The target is the phosphohistidine phosphatase SixA from the Terrabacteria group.

Target sequence: MDLYLVRHAIAEPHDVARWPDDFERPLTPAGIERFRAAARGLRRLGVEVDAMLASRYVRAWHTAEILEKEAGWPTPEELPALEPSTPRNECLMALRDRHESTLALVGHQPLLSELASLLLAGDGRLLRLELKKGAAMCLRFESSPQVGTAALRWSVSPKMLSSIER

Starting minibinder sequence: HDEEEDAELNAELFLLLMEMFPEQFRQLDFAPNSEELVNIFEEMAKMLPPEMRERLRKWMEKFMELFEEEDDEDDEDDDD

Every structure and outcome described here is a computed prediction, and none is a measurement.

## Candidate 1

Q: Binder F14, in helix 1, rests against target L45, M160 and I164. Binder M18, one turn along, meets target W154, and binder F25 in helix 2 meets target M160. Is predicted binding lost with F14I/M18Y/F25Y?

A: No, it is predicted to be preserved, and the starting design remains the running best. All three side chains keep some hydrophobic bulk, but the candidate cannot be placed reliably on the target, so contacts cannot explain the result.

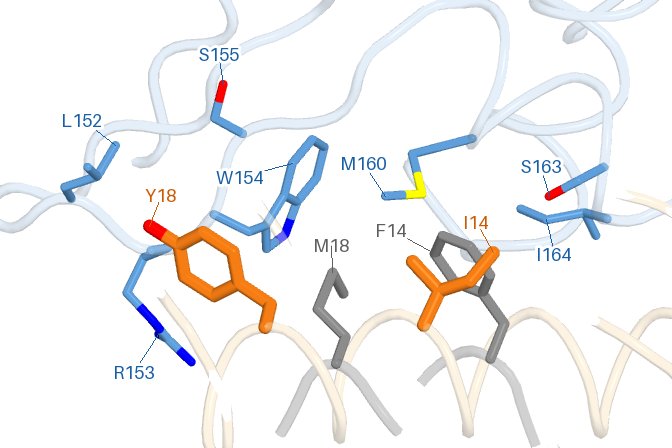
Binder F14I and M18Y, with old side chains in gray and new ones in orange, appear beside target residues in blue, including W154, M160 and I164. These views use one predicted model apiece and draw its polar contacts as dashes; the description keeps to bonds found in a majority of the models.

## Candidate 2

Q: In the binder's acidic tail, E70 lies against target K159, and E76 hydrogen-bonds through its backbone to target K133. Is the E70W/E76D variant predicted to be a stronger or weaker binder than the running best?

A: Stronger, by prediction, and it becomes the running best. Binder W70 spreads across target R34, P158, K159 and S162, while binder D76 keeps the backbone bond. Elsewhere, binder E4 gains a salt bridge to target R44 and binder N10 bonds to the backbone of target I164, though binder F67 stops leaning on target K159. The broad indole ring plausibly helps by covering proline and the aliphatic stems of the basic residues, but neither substitution is tested alone.

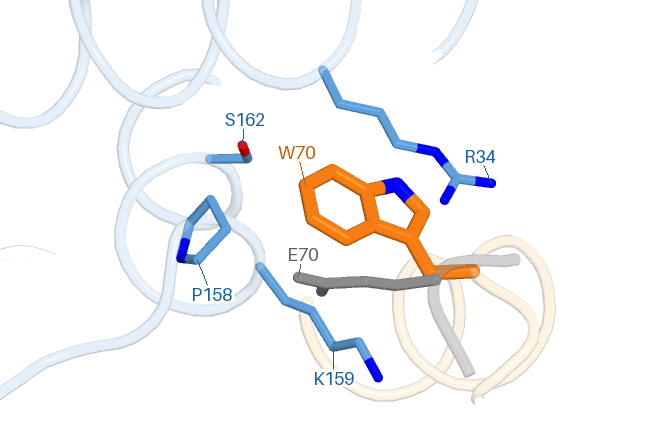
Binder E70W is shown with target R34, P158, K159 and S162.

## Candidate 3

Q: Binder N10 in helix 1 touches target I164 and bonds to its backbone, while binder L66 in helix 4 sits against target S162 and S163. Tighter or looser predicted binding after N10Q/L66M?

A: Much looser in the prediction, so both substitutions are dropped. No dependable pose emerges. A longer amide might overshoot the backbone bond, and flexible methionine might fit less snugly, but both explanations are conjecture.

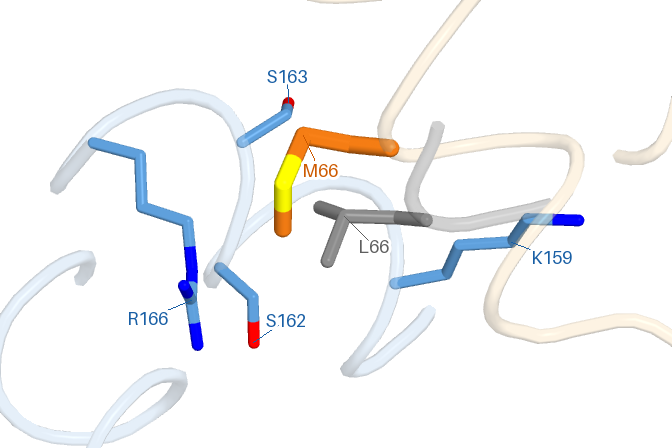
Binder L66M is shown with target K159, S162, S163 and R166.

## Candidate 4

Q: Binder A11 in helix 1 touches target R44, and binder F25 touches target M160. If we make A11P/F25Q, do we lose predicted affinity?

A: No, modelled affinity is kept, and the running best stands. Binder P11 meets target R44 and L45, while binder Q25 stays on target M160 and bonds to the backbone of target S155. However, binder E4 and A7 let go of target R44, and binder N10 loses its hydrogen bond. Proline may distort helix 1 enough to cancel any benefit from the glutamine.

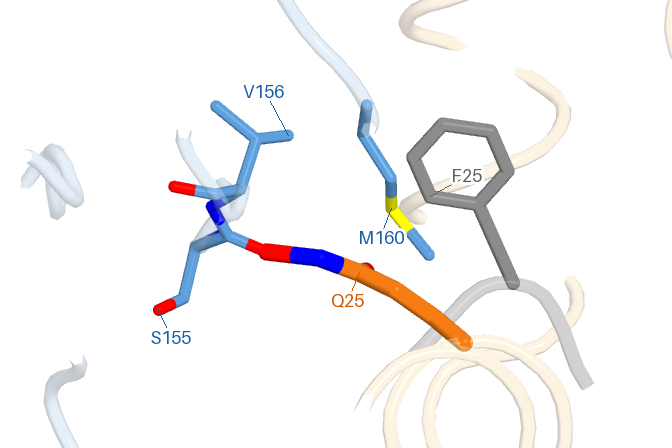
Binder F25Q is shown with target S155, V156 and M160.

## Candidate 5

Q: Binder L66 lies against target S162 and S163. Might the L66V variant be expected to bind the target more poorly?

A: No; predicted binding is similar, and leucine stays. Binder V66 contacts target K159, S163 and R166, which suggests that a smaller hydrophobic group can find roughly equivalent packing along this target helix.

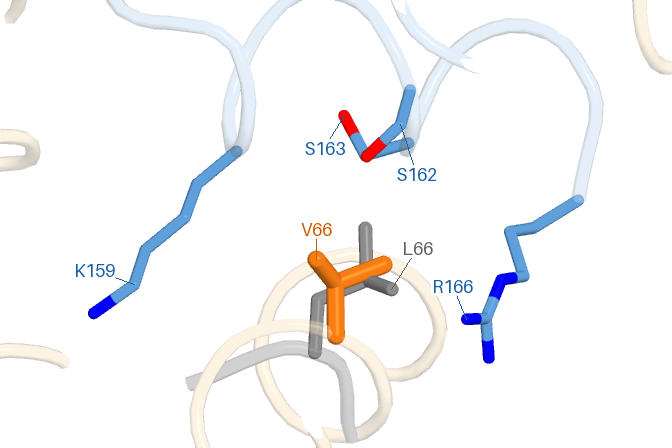
Binder L66V is shown with target K159, S162, S163 and R166.

## Candidate 6

Q: Binder K62 in helix 4 leans on target R166. Is predicted binding lost with K62R?

A: No, it is preserved in the model, and the running best is unchanged. Binder R62 keeps that contact and adds a hydrogen bond to the backbone of target R166. A bond at the target's chain end probably competes with water and is worth little.

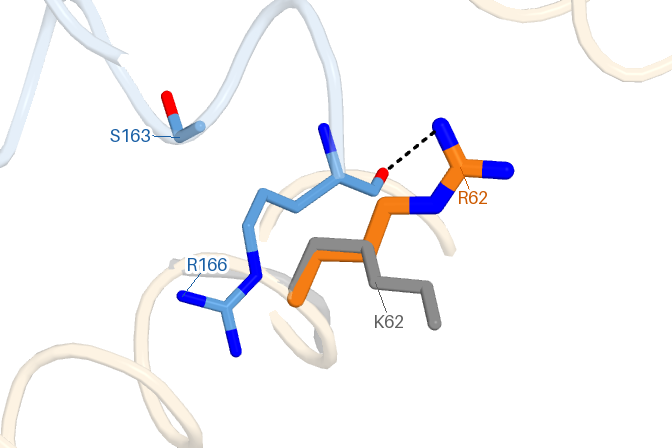
Binder K62R is shown with target S163 and R166.

## Candidate 7

Q: Binder F14 nestles among target L45, V156, M160 and I164. Binder K62 touches target R166, and D78 in the binder's tail grazes target R7. Is the F14Y/K62W/D78V variant predicted to bind more strongly or more weakly than the running best?

A: Far more weakly, according to the prediction, and it is discarded. Its placement is too uncertain to give contacts. Burying a tyrosine hydroxyl in a hydrophobic patch could be costly, but the bulky tryptophan or the lost acid could also contribute.

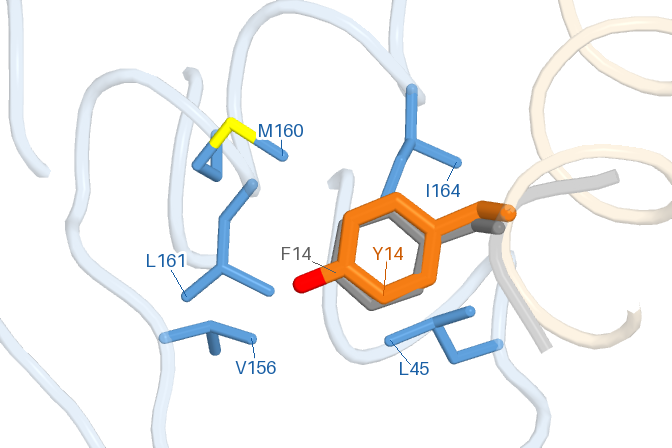
Binder F14Y is shown with target L45, V156, M160, L161 and I164.

## Candidate 8

Q: Binder N39 in helix 3 has no consistent contact with the target. Is modelled binding tighter or looser after N39A?

A: Neither, really; the prediction is about level, and asparagine stays. Alanine makes no lasting contact either, as expected for a position away from the interface.

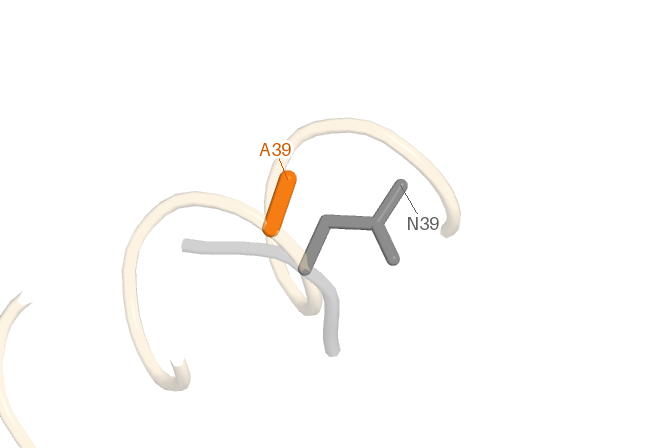
Binder N39A is shown, with no target residue near enough to draw.

## Candidate 9

Q: D74 in the binder's tail just brushes target I10. If we make D74Q, do we lose predicted affinity?

A: No, computed affinity holds, though the substitution is not carried forward. Binder Q74 only skims target K133. Neither side chain is much engaged in these poses, which may be why removing the charge matters little.

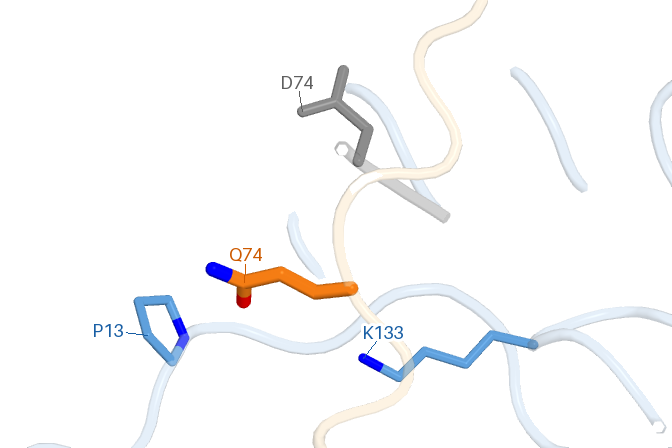
Binder D74Q is shown with target P13 and K133, with the old binder laid onto the new pose.

## Candidate 10

Q: Binder P32, in the loop after helix 2, makes no lasting target contact. Might the P32R variant be expected to bind more poorly?

A: No; it is predicted to bind better and becomes the running best. Binder R32 also lacks a regular partner, although binder A7 now reaches target E165. Direct contacts do not explain the gain. A change in loop shape or in the acidic binder's net charge might be responsible.

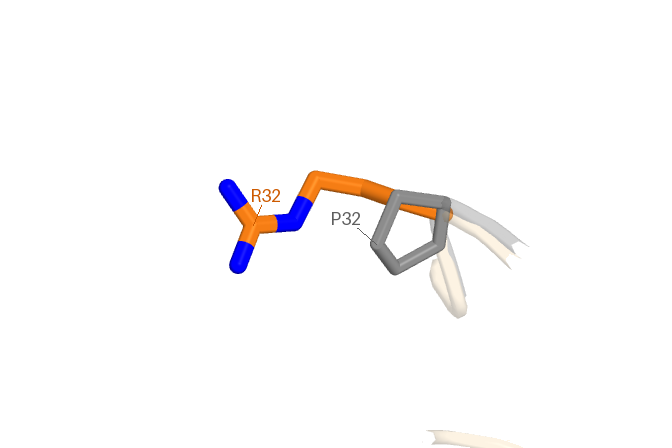
Binder P32R is shown, with no target residue within drawing range.

## Candidate 11

Q: Binder E69, at the end of helix 4, forms a salt bridge with target R166. Is predicted binding lost with E69D?

A: Yes, modelled binding declines, so glutamate stays. The bridge gives way to a hydrogen bond from the backbone of binder D69 to target R34, and binder D76 no longer rests on target K133. Aspartate carries the same charge but is one carbon shorter, so reach probably matters here.

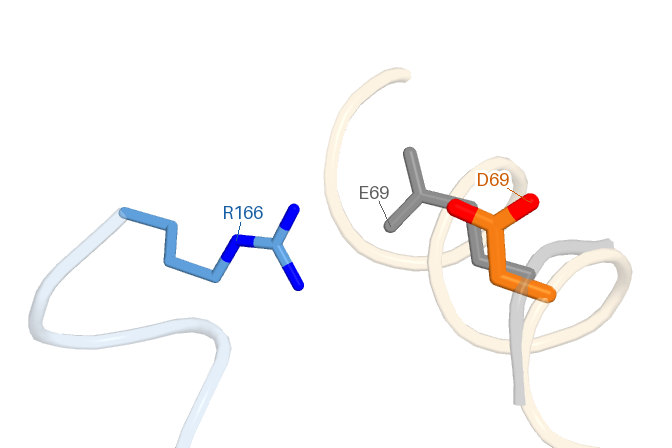
Binder E69D is shown with target R166.

## Candidate 12

Q: Binder F14 occupies the hydrophobic patch around target M160. In helix 2, binder D29 touches target S157 and M160, bonds to the side chain and backbone of that serine, and bonds through its own backbone to target K132. Binder F30 grazes target E130. Is F14Q/D29N/F30Q predicted to make a stronger or weaker binder than the running best?

A: A much weaker one, by prediction, and it is set aside. No trustworthy pose is found. Replacing two aromatic rings with polar amides may remove too much hydrophobic surface, but the three effects cannot be separated.

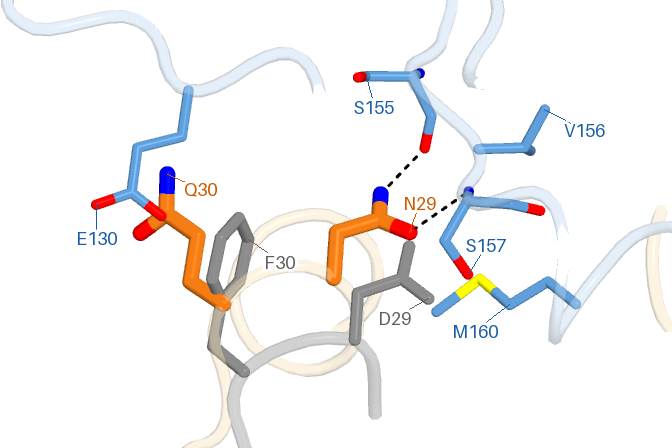
Binder D29N and F30Q are shown with target E130, S155, V156, S157 and M160.

## Candidate 13

Q: Binder F63 in helix 4 lies on target K159 and M160. Binder M44 in helix 3 and R55 in helix 4 have no regular target partners. Tighter or looser predicted binding after M44I/R55G/F63V?

A: Tighter in the model, and all three join the running best. Binder V63 touches only target M160, while binder I44 and G55 remain unengaged. Binder A7 moves from target E165 to R166, and binder A11 and F25 pick up target I164 and V156, respectively. Binder N10 loses its hydrogen bond, and binder W59 its packing against target S163. The smaller valine may let the helices settle differently, though no single substitution can take the credit.

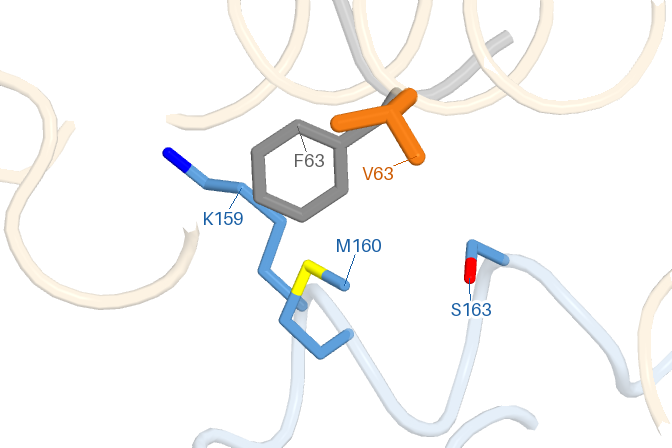
Binder F63V is shown with target K159, M160 and S163.

## Candidate 14

Q: Binder D29 hydrogen-bonds to target S157 and touches target V156 and M160. Binder W59 in helix 4 covers target M160 and I164 and bonds to target S163. If we make D29N/W59F, do we lose predicted affinity?

A: Yes, computed affinity falls sharply, and the pair is rejected. The pose is unreliable. Phenylalanine is smaller than tryptophan and lacks its ring NH for bonding to serine, a plausible cause, although W59F is not tested alone.

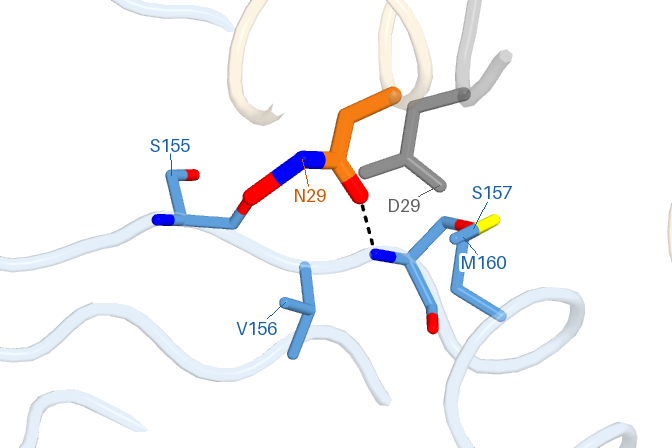
Binder D29N is shown with target S155, V156, S157 and M160.

## Candidate 15

Q: Binder F14 contacts target L45, V156, M160 and I164, and binder D29 bonds to target S157. Might the F14Q/D29N variant be expected to bind more poorly?

A: No; similar binding is expected, and the running best stands. Binder Q14 retains target M160 and I164, and binder M18 now reaches target L45. Binder N29 keeps the serine bonds and adds one to the backbone of target S155. These gains may offset the missing ring. The result also casts suspicion on F30Q in candidate 12, although that candidate has a different parent.

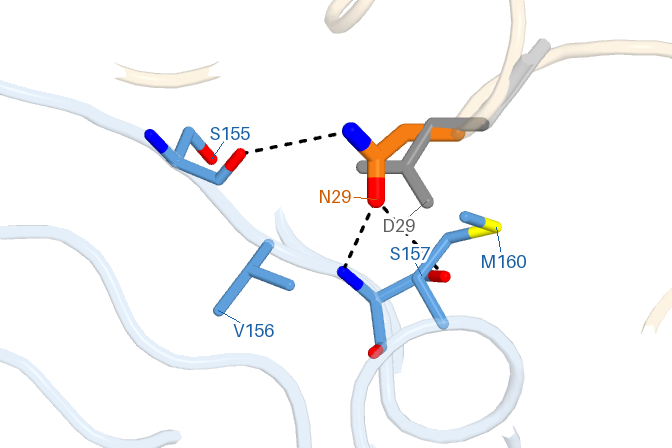
Binder D29N appears beside target S155, V156, S157 and M160.

## Candidate 16

Q: Binder D29 sits against target V156, S157 and M160, bonding to the serine, while binder M47 in helix 3 has no persistent target contact. Is predicted binding lost with D29N/M47K?

A: No, a gain is predicted, and both substitutions are kept. Binder N29 reproduces the aspartate's contacts, and binder K47 finds no regular partner, so contacts leave the improvement unexplained. Binder position 29 seems to need no negative charge, which suggests that D29N alone does not account for the losses in candidates 12 and 14.

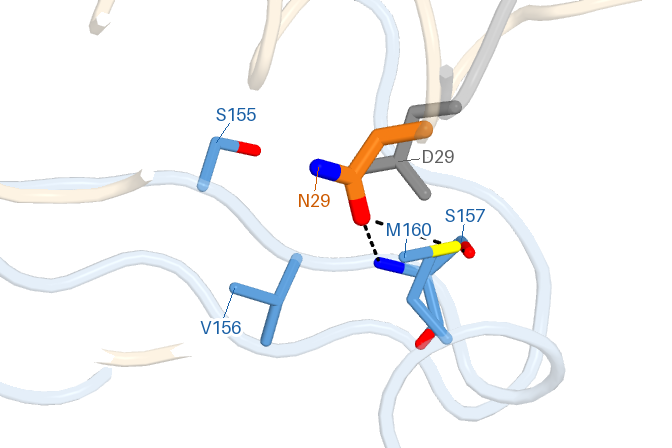
Target S155, V156, S157 and M160 are drawn with binder D29N.

## Candidate 17

Q: Binder L66 touches target S162 and S163, and E73 in the binder's tail brushes target I10 and R34. Binder D80 forms a salt bridge with target R7 and hydrogen bonds with target H8, R59, H108 and Q109. Is the L66V/E73L/D80P variant predicted to be a stronger or weaker binder than the running best?

A: Stronger, by prediction, and it becomes the running best. Binder V66 meets target K159, S163 and R166, binder L73 has no lasting contact, and the backbone of binder P80 bonds to target H8, R25 and R59. Binder N10 regains its hydrogen bond, and binder A7 and K62 return to target E165 and R166, respectively, while binder A11 and W59 leave target I164. Since L66V alone is neutral in an earlier design, the tail substitutions may matter more, perhaps because proline steadies the chain end in a basic pocket.

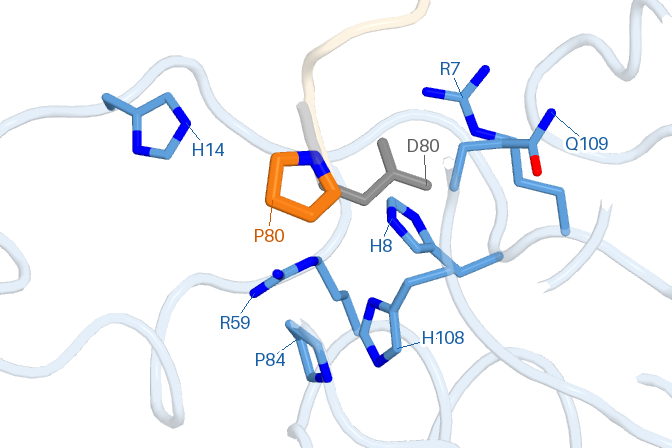
Binder D80P is shown with target residues including R7, H8, R59, H108 and Q109.

## What the target wants from a binder

Candidate 17 is the overall best and is predicted to bind far better than the starting design. It carries D29N/P32R/M44I/M47K/R55G/F63V/L66V/E70W/E73L/E76D/D80P.

Final sequence: HDEEEDAELNAELFLLLMEMFPEQFRQLNFARNSEELVNIFEEIAKKLPPEMREGLRKWMEKVMEVFEEWDDLDDDDDDP

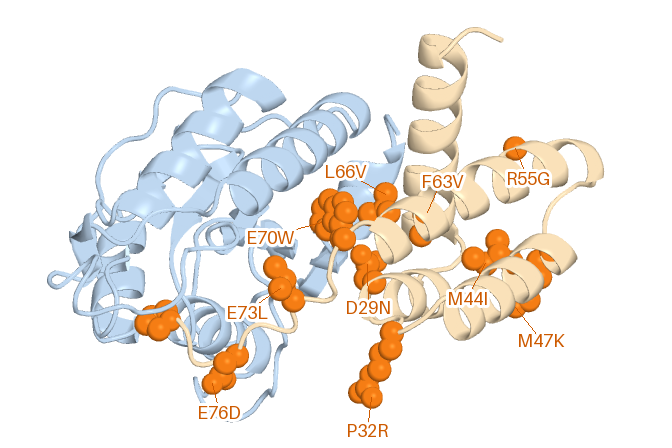
The whole final complex is shown with the target in pale blue, the binder in pale orange and side chains that differ from the start as orange spheres.

The predictions favor hydrophobic cover for target L45, W154, V156, M160 and I164, supplied by binder F14, L15, M18, F25, L28, W59 and V63. Bulk is not needed everywhere: valine serves at binder positions 63 and 66, and glutamine is tolerated at 14 or 25 in some combinations. A broad aromatic at binder position 70 appears to suit the surface around target P158 and K159.

Around this core, the favored design has hydrogen-bonding side chains, with binder N10 at the backbone of target I164, binder N29 at target S157 and binder W59 at target S163. Acids meet the target's basic residues. Binder E4 pairs with target R44, binder E65 and E69 with target R166, and the aspartates of the binder's tail with target R7, R25, K132, K133 and K159.

The predictions argue against shortening binder E69. They also strongly disfavor N10Q/L66M, F14Y/K62W/D78V, F14Q/D29N/F30Q and D29N/W59F. Because those substitutions come in groups, keeping binder N10, F14, F30 and W59 is the cautious choice, although none is shown to be essential on its own.